The binder covers a largely hydrophobic patch on a response regulatory domain-containing protein from Hyphomicrobiales. The patch is formed by a helix rich in leucine, isoleucine and methionine and by a neighboring loop carrying a proline and a phenylalanine, with acidic side chains around the rim. The binder is a helical miniprotein of 87 residues.

Target sequence: MPRILVVDDEPLISMMVEDWLTELGCEVVGPVRSVADGIEFATAAALDGAILDIRLGDGDSYPLARALLSRGIPFAFATGQGDGGLEADFENQLILMKPFDFASVQDVVGKLLASQVTP

Starting binder sequence: PSEEERRYTLEELKAFAEQISKFISKRVARKARAGEPVDPDEVDELLDQGERYIIESSNLPEEEEEELTEIFQKMREELLEKLKKMQ

Backbone model:
């Protein structure tokens, strides 16, 4: 069962994504709503992937993304209108465009899990 | 500046609003099957969160925001009517 970290500070969205990931046969790690609450998961938890909202209440999620990148864990950014561009280090990351639906999450999860088999 | 201001059609946003409605209905039904009380204020708050999420994410013109607001009001009325029938 793939383990997916979810970081999003909107409670409704976190609950919907958790339900959708469960329907896809994934185990949700978290969900958490801040960089501070997510950093231990990003640095140490057993993960197969992650979905990171790019803007959180305590700053952007780049510290989480850097931790995941250093561990070789694939992830996607959830972005919306007005979030701006990604830092150069992350310009090639998968994007989940807000507002997103079940089909979008299914597609991103499939792509994240496919990338894990590339040693 | 124009391309990032109109990335979503109203129909795409209506479809997302319907997914929010389905999620809330599923949550209400799950509580009813478990014998747990369903608080109408919780339903209202989840709908408010969903409406705000869509409007803040979409950057719609005022006319289209008003149409979405009407859709959310209709959804609210339908969900609250379902709650009355479950009593």
């Amino acid at each position: 069962m793939p383990r997916i970290l979810v970081v999003d500070d909107e409670p409704l969205i976190s609950m919907m994504v958790e339900d959708w990931l469960t329907e896809l046969g994934c185990e949700v790690v978290g969900p958490v709503r801040s960089v501070a609450d997510g950093i231990e998961f990003a640095t140490a938890a057993a993960l197969d992937g992650a979905i990171l909202d790019i803007r959180l209440g305590d700053g952007d999620s780049y510290p989480l993304a850097r931790a995941l990148l250093s561990r070789g864990i694939p992830f996607a950014f959830a972005t919306g209108q007005g979030d701006g561009g990604l830092e150069a280090d992350f310009e090639n990351q998968l994007i989940l465009m807000k507002p997103f639906d079940f089909a979008s999450v299914q597609d991103v999860v499939g792509k994240l899990l496919a990338s894990q088999v590339t040693p | 500046p124009s391309e990032e201001e109109r990335r979503y059609t109203l129909e795409e946003l209506k479809a997302f609003a319907e997914q929010i409605s389905k999620f809330i209905s599923k949550r209400v039904a799950r509580k009813a099957r478990a014998g747990e009380p369903v608080d109408p204020d919780e339903v209202d708050e989840l709908l408010d969160q969903g409406e705000r999420y869509i409007i803040e994410s979409s950057n719609l013109p005022e006319e289209e925001e008003e149409e979405l607001t009407e859709i959310f009001q209709k959804m609210r009325e339908e969900l609250l009517e379902k709650l009355k029938k479950m009593q």

All structures and effects described here come from computed models of the complex, not from measurements. Each mutant is compared with the parent sequence, meaning the best design up to that point.

The first mutant carries Q49P in the binder's second helix, where Q49 packs against target L12 and hydrogen-bonds to its backbone. It is predicted to bind worse. Proline makes no stable contact with the target. It cannot donate the hydrogen bond and tends to distort a helix, and either could account for the loss.

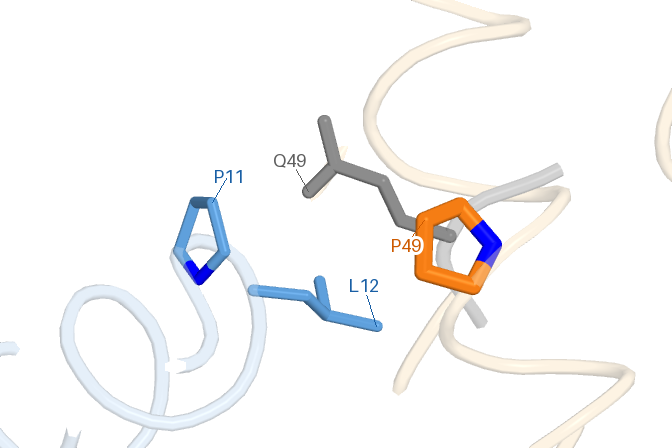
The Q49P swap beside target P11 and L12, with the old side chain in gray, the new one in orange and target residues in blue. Each close-up shows one of several predicted models, with close polar atoms joined by dashes; the text follows the consensus of the predictions, so the two can differ.

The next mutant combines E4F and E5R in the binder's N-terminal loop with L46K in helix 2. E4 grazes target Q81, E5 has no steady partner, and L46 packs on target L12. Predicted binding is weaker. F4 reaches target I95 and M97, R5 stays free, and K46 lies against target M15, while binder Q49 loses its hydrogen bond. Poorer coverage of target L12 may contribute, but the three effects cannot be separated.

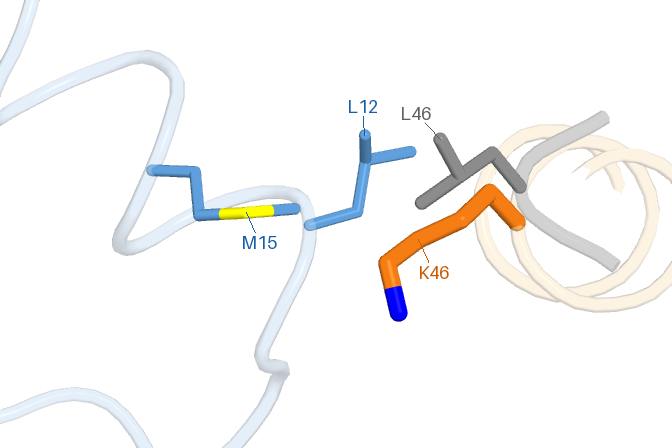
The L46K swap with target L12 and M15.

In helix 1, F16 rests on target P99, F100 and D101, and F16Y gives its ring a hydroxyl. This mutant is predicted to bind about as well as the parent sequence. Tyrosine keeps the packing and adds a hydrogen bond to the backbone of target P99. That bond may only repay the cost of taking the hydroxyl out of water.

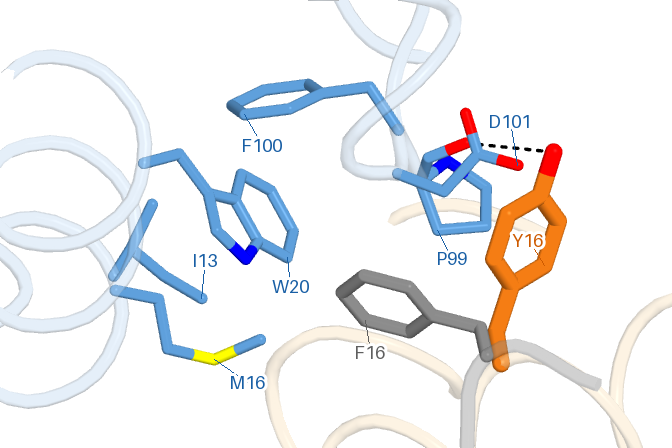
The F16Y swap among target I13, M16, W20, P99, F100 and D101.

L46K appears again, now with R7M in the loop and S58T in helix 2. Of the old residues, only L46 has a steady contact, with target L12. Predicted binding hardly changes. M7 finds no partner, K46 again shifts to target M15, and T58 packs on target P99. Lysine is thus tolerated at position 46 in this company, although a gain elsewhere could mask a cost.

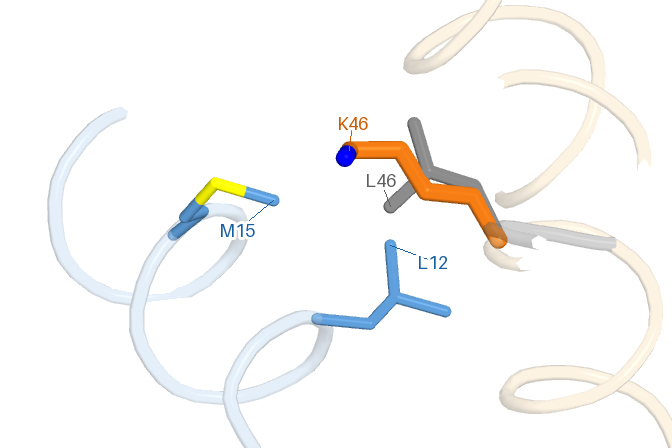
The L46K swap in this mutant, with target L12 and M15.

Another mutant joins the loop swaps E4R and R6K to R27L in helix 1. E4 brushes target Q81, R6 makes no lasting contact, and R27 just reaches target M15. The model puts it level with the parent sequence. R4 and K6 only skim target M97 and Q81, respectively, while L27 packs on target M15. These contacts are probably too peripheral to matter much.

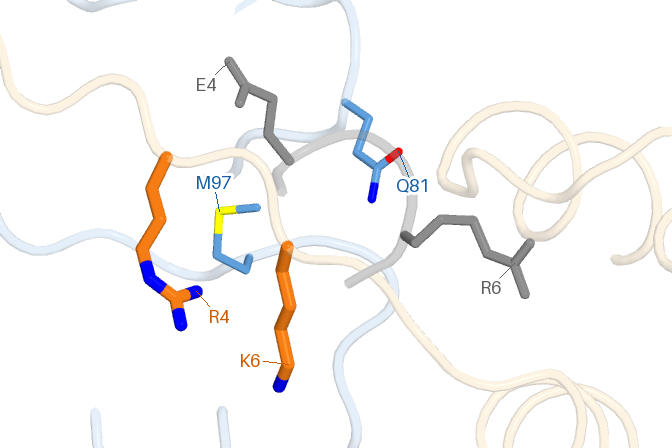
The E4R and R6K swaps near target Q81 and M97, with the old binder superposed on the new pose.

Y8M replaces a loop tyrosine that lies against target K98 and P99. Binding is predicted to stay much the same. Methionine keeps only the contact with P99, which suggests that an aromatic ring is not essential here.

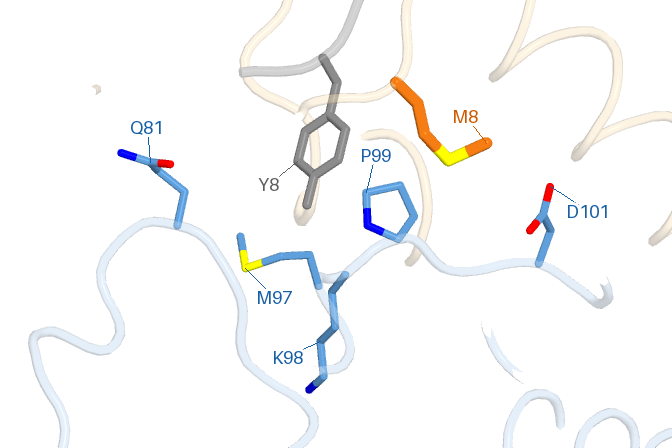
The Y8M swap with target Q81, M97, K98, P99 and D101.

R30, in helix 1, forms a salt bridge with target D19. The R30Q mutant is predicted to bind neither better nor worse, although glutamine has no steady contact. Exposed ion pairs often contribute little, and binder K26, which also pairs with D19, may make this one redundant.

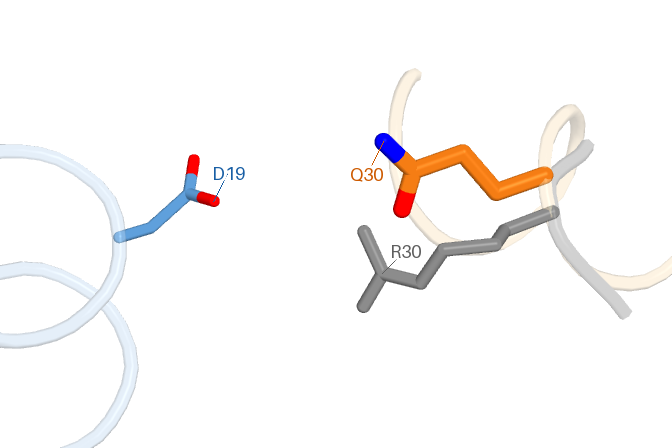
The R30Q swap opposite target D19.

S2D places a negative charge near the binder's N-terminus, where serine has no regular partner on the target. Predicted binding is essentially unchanged. Aspartate also stays clear, presumably in solvent.

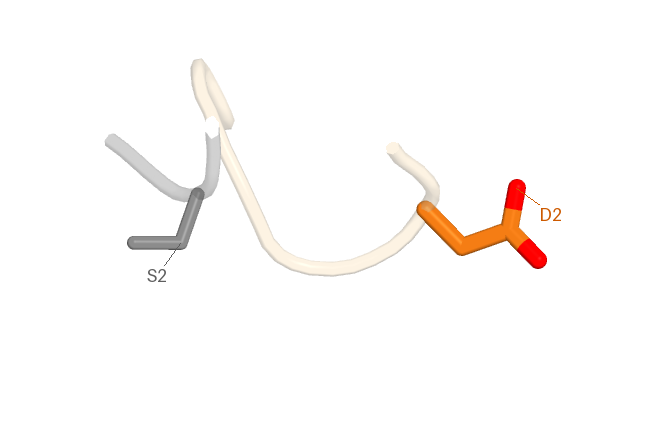
The S2D swap, with the old binder superposed on the new pose and no target residue near enough to draw.

Three side chains shrink together in L13G, K26A and Y53S. In helix 1, L13 packs on target P99, and K26 forms salt bridges with target D19 and E23. In helix 2, Y53 packs on target I13, K98 and P99. This mutant is predicted to bind worse. G13 and A26 lose touch with the target, S53 hydrogen-bonds to target E10, and the binder shifts. Its R27 now pairs with target D19, but F16 leaves target F100 and D101, and I20 leaves target M16. The new polar contacts seem a poor substitute for the lost packing, though no single swap can be blamed.

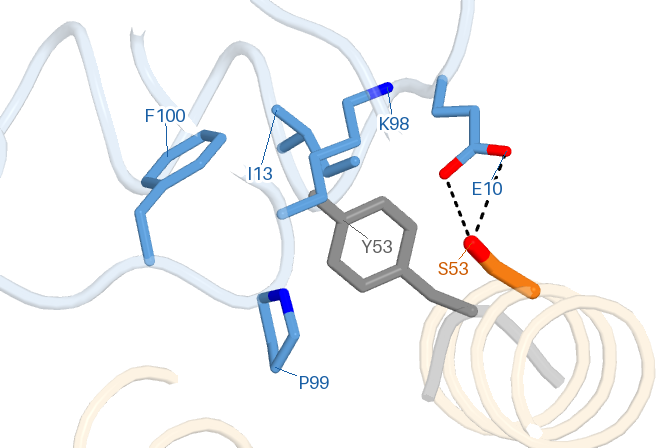
The Y53S swap with target E10, I13, K98, P99 and F100.

Q19G removes a helix 1 side chain that lightly touches target M16, W20, D101 and F102. The prediction shows no real difference in binding. Glycine makes no steady contact, so these glancing interactions appear to be worth little in this parent sequence.

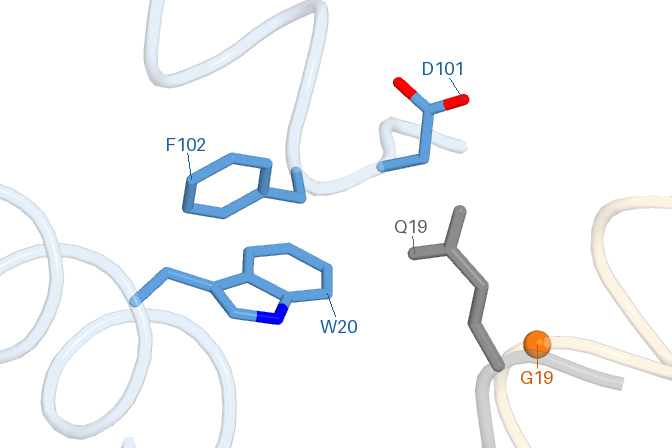
The Q19G swap near target W20, D101 and F102.

Y53W enlarges the ring that sits on target I13, K98 and P99. The mutant is predicted to bind better and becomes the parent sequence. Tryptophan retains those contacts and extends to target F100, while binder Q19 settles against target W20. The broader indole ring probably fills more of the hydrophobic space between the target's helix and loop.

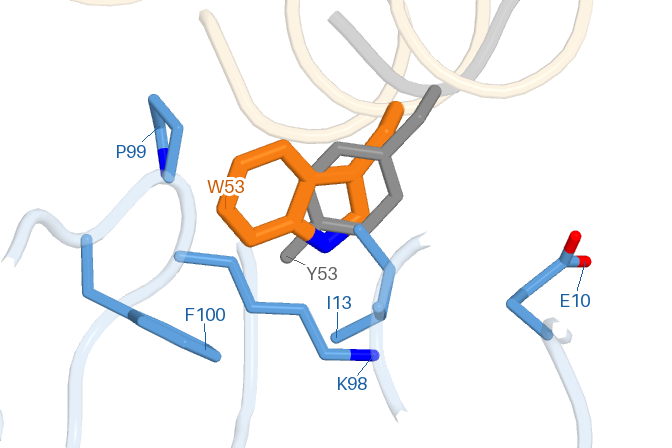
The Y53W swap with target E10, I13, K98, P99 and F100.

To this background the next mutant adds S2N, Q49R and E70R. Neither S2 in the loop nor E70 in helix 3 holds a contact, whereas Q49 packs on target P11 and L12 and hydrogen-bonds to the L12 backbone. Predicted binding improves, and all three swaps are carried forward. N2 and R70 remain off the target. R49 gives up the hydrogen bond but keeps the packing, and it also lies along target E10 and forms a salt bridge with it. A long aliphatic chain with a positive tip suits this acidic border, but the gain belongs to the set, since none of the swaps is tested alone.

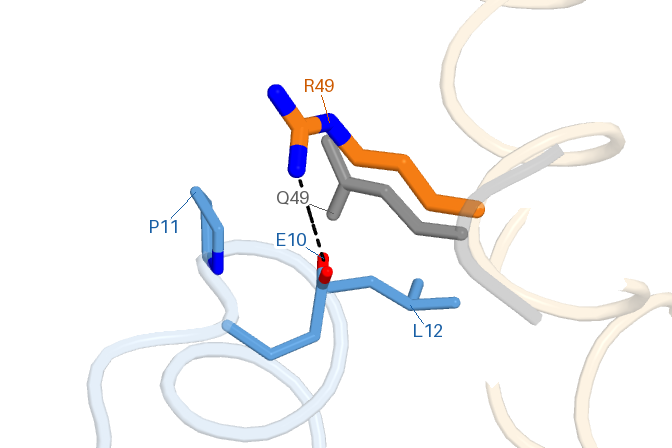
The Q49R swap with target E10, P11 and L12.

The adjacent residue in helix 2, G50, makes only faint contact with target L12. With G50P the design is predicted to bind far worse. The model no longer places the binder with confidence, so no new contacts can be assigned. Proline likely disrupts the helix between R49 and W53, and it may also crowd target L12.

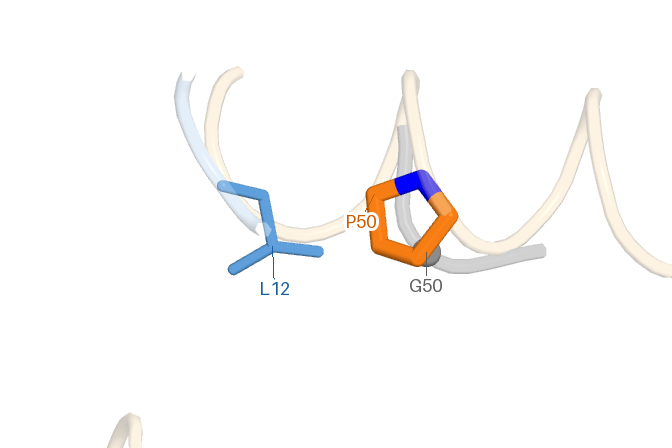
The G50P swap near target L12, with the mutant superposed on the parent's pose.

E56M removes a charge from helix 2. The glutamate sits near the like-charged target E10 in the starting design, but in the current parent sequence it merely brushes target Q81. Predicted binding holds steady. Methionine brushes Q81 too, and apparently finds little surface to bury.

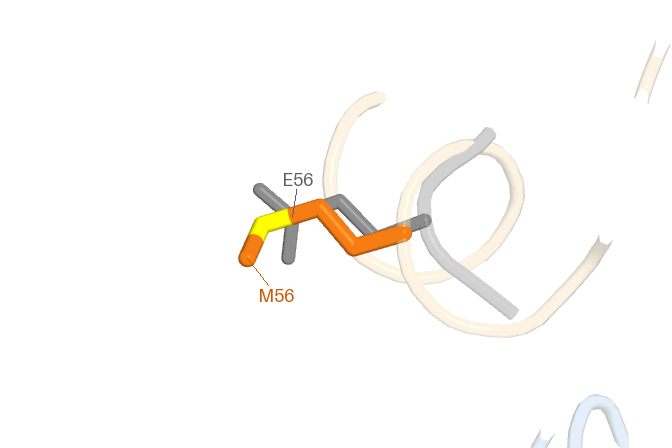
The E56M swap, with no target residue near enough to draw.

Back in the loop, E5G removes a side chain that now skims target Q81. This mutant and the parent sequence are predicted to bind about equally. Glycine keeps the same faint contact, implying that the glutamate contributes little.

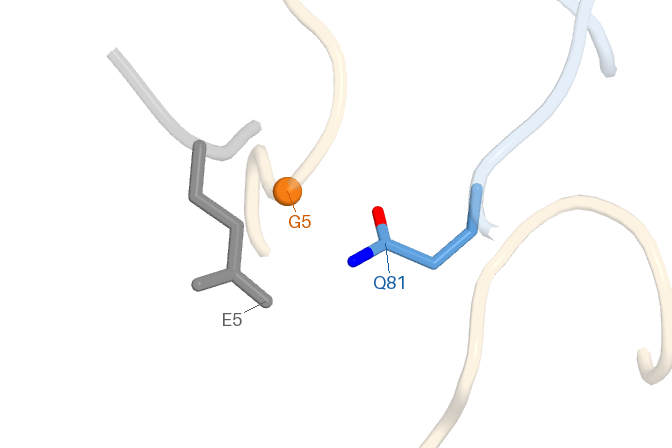
The E5G swap beside target Q81.

S58A takes the hydroxyl from a helix 2 serine in light contact with target Q81 and P99. The result is predicted to bind better and becomes the parent sequence. Alanine packs on target P99, although binder Q19 loses its packing on target M16. A methyl group suits the nonpolar proline ring, and alanine favors a helix more than serine does. Threonine also reached P99 without a net gain, but it came with other swaps in an earlier background.

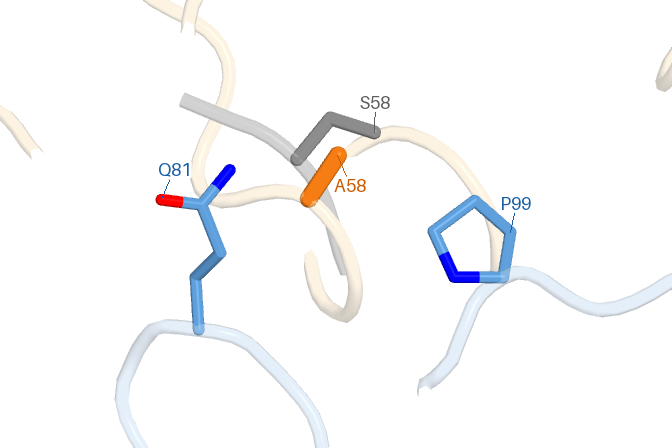
The S58A swap with target Q81 and P99.

E5Y is then combined with A29R and K31R in helix 1. E5 grazes target Q81, and the other two have no steady partners. Predicted binding stays about where it was. Y5 packs on target Q81 and G82, while both arginines remain out of contact.

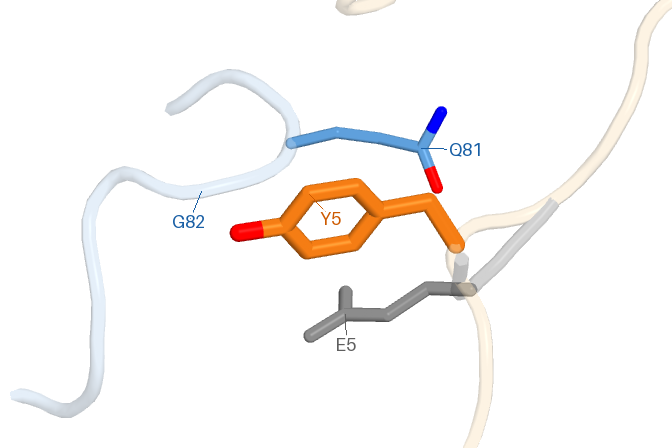
The E5Y swap in the triple mutant, with target Q81 and G82.

E5Y on its own replaces the same lightly touching glutamate. Again the prediction matches that of the parent sequence. Tyrosine packs on target Q81 and G82 as before, so the arginines do not seem to have hidden a benefit. With glycine and tyrosine faring alike, this loop position is probably too mobile or exposed to matter.

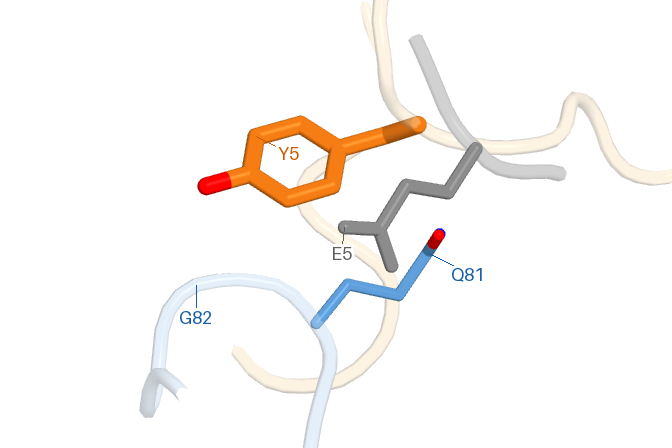
The single E5Y swap with target Q81 and G82.

The best design overall carries S2N, Q49R, Y53W, S58A and E70R. It is predicted to bind far better than the starting design, and its interface is modelled with confidence.

Final binder sequence: PNEEERRYTLEELKAFAEQISKFISKRVARKARAGEPVDPDEVDELLDRGERWIIESANLPEEEEEELTRIFQKMREELLEKLKKMQ

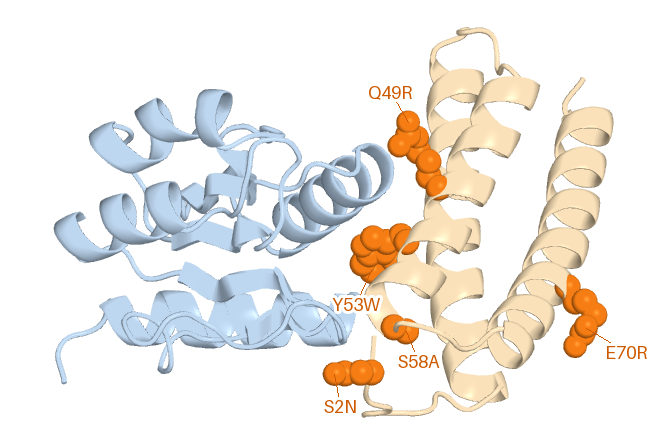
The final complex, with the target in pale blue, the binder in pale orange and side chains that differ from the start as orange spheres.

For this target, the predictions favor close nonpolar packing across both helix and loop. Binder I20, F23 and L46 cover target L12, with the first two also reaching M16, though I20 and F23 are never varied. Binder Y8, F16, W53, S57 and A58 gather around target P99. Position 53 does best with a large aromatic ring that reaches target F100, position 58 with a small nonpolar side chain, and position 16 accepts phenylalanine or tyrosine. In the final model, binder Q19 also hydrogen-bonds to the backbone of target F100 and F102, and the backbones of binder R6 and S57 bond to target Q81.

At the acidic rim, the favored design pairs R49 with target E10 and K26 with target D19 and E23, while the salt bridge from R30 appears dispensable. Extra contacts from the N-terminal loop bring no predicted gain. The predictions argue against proline at positions 49 and 50, and against trimming the side chains at 13, 26 and 53 together.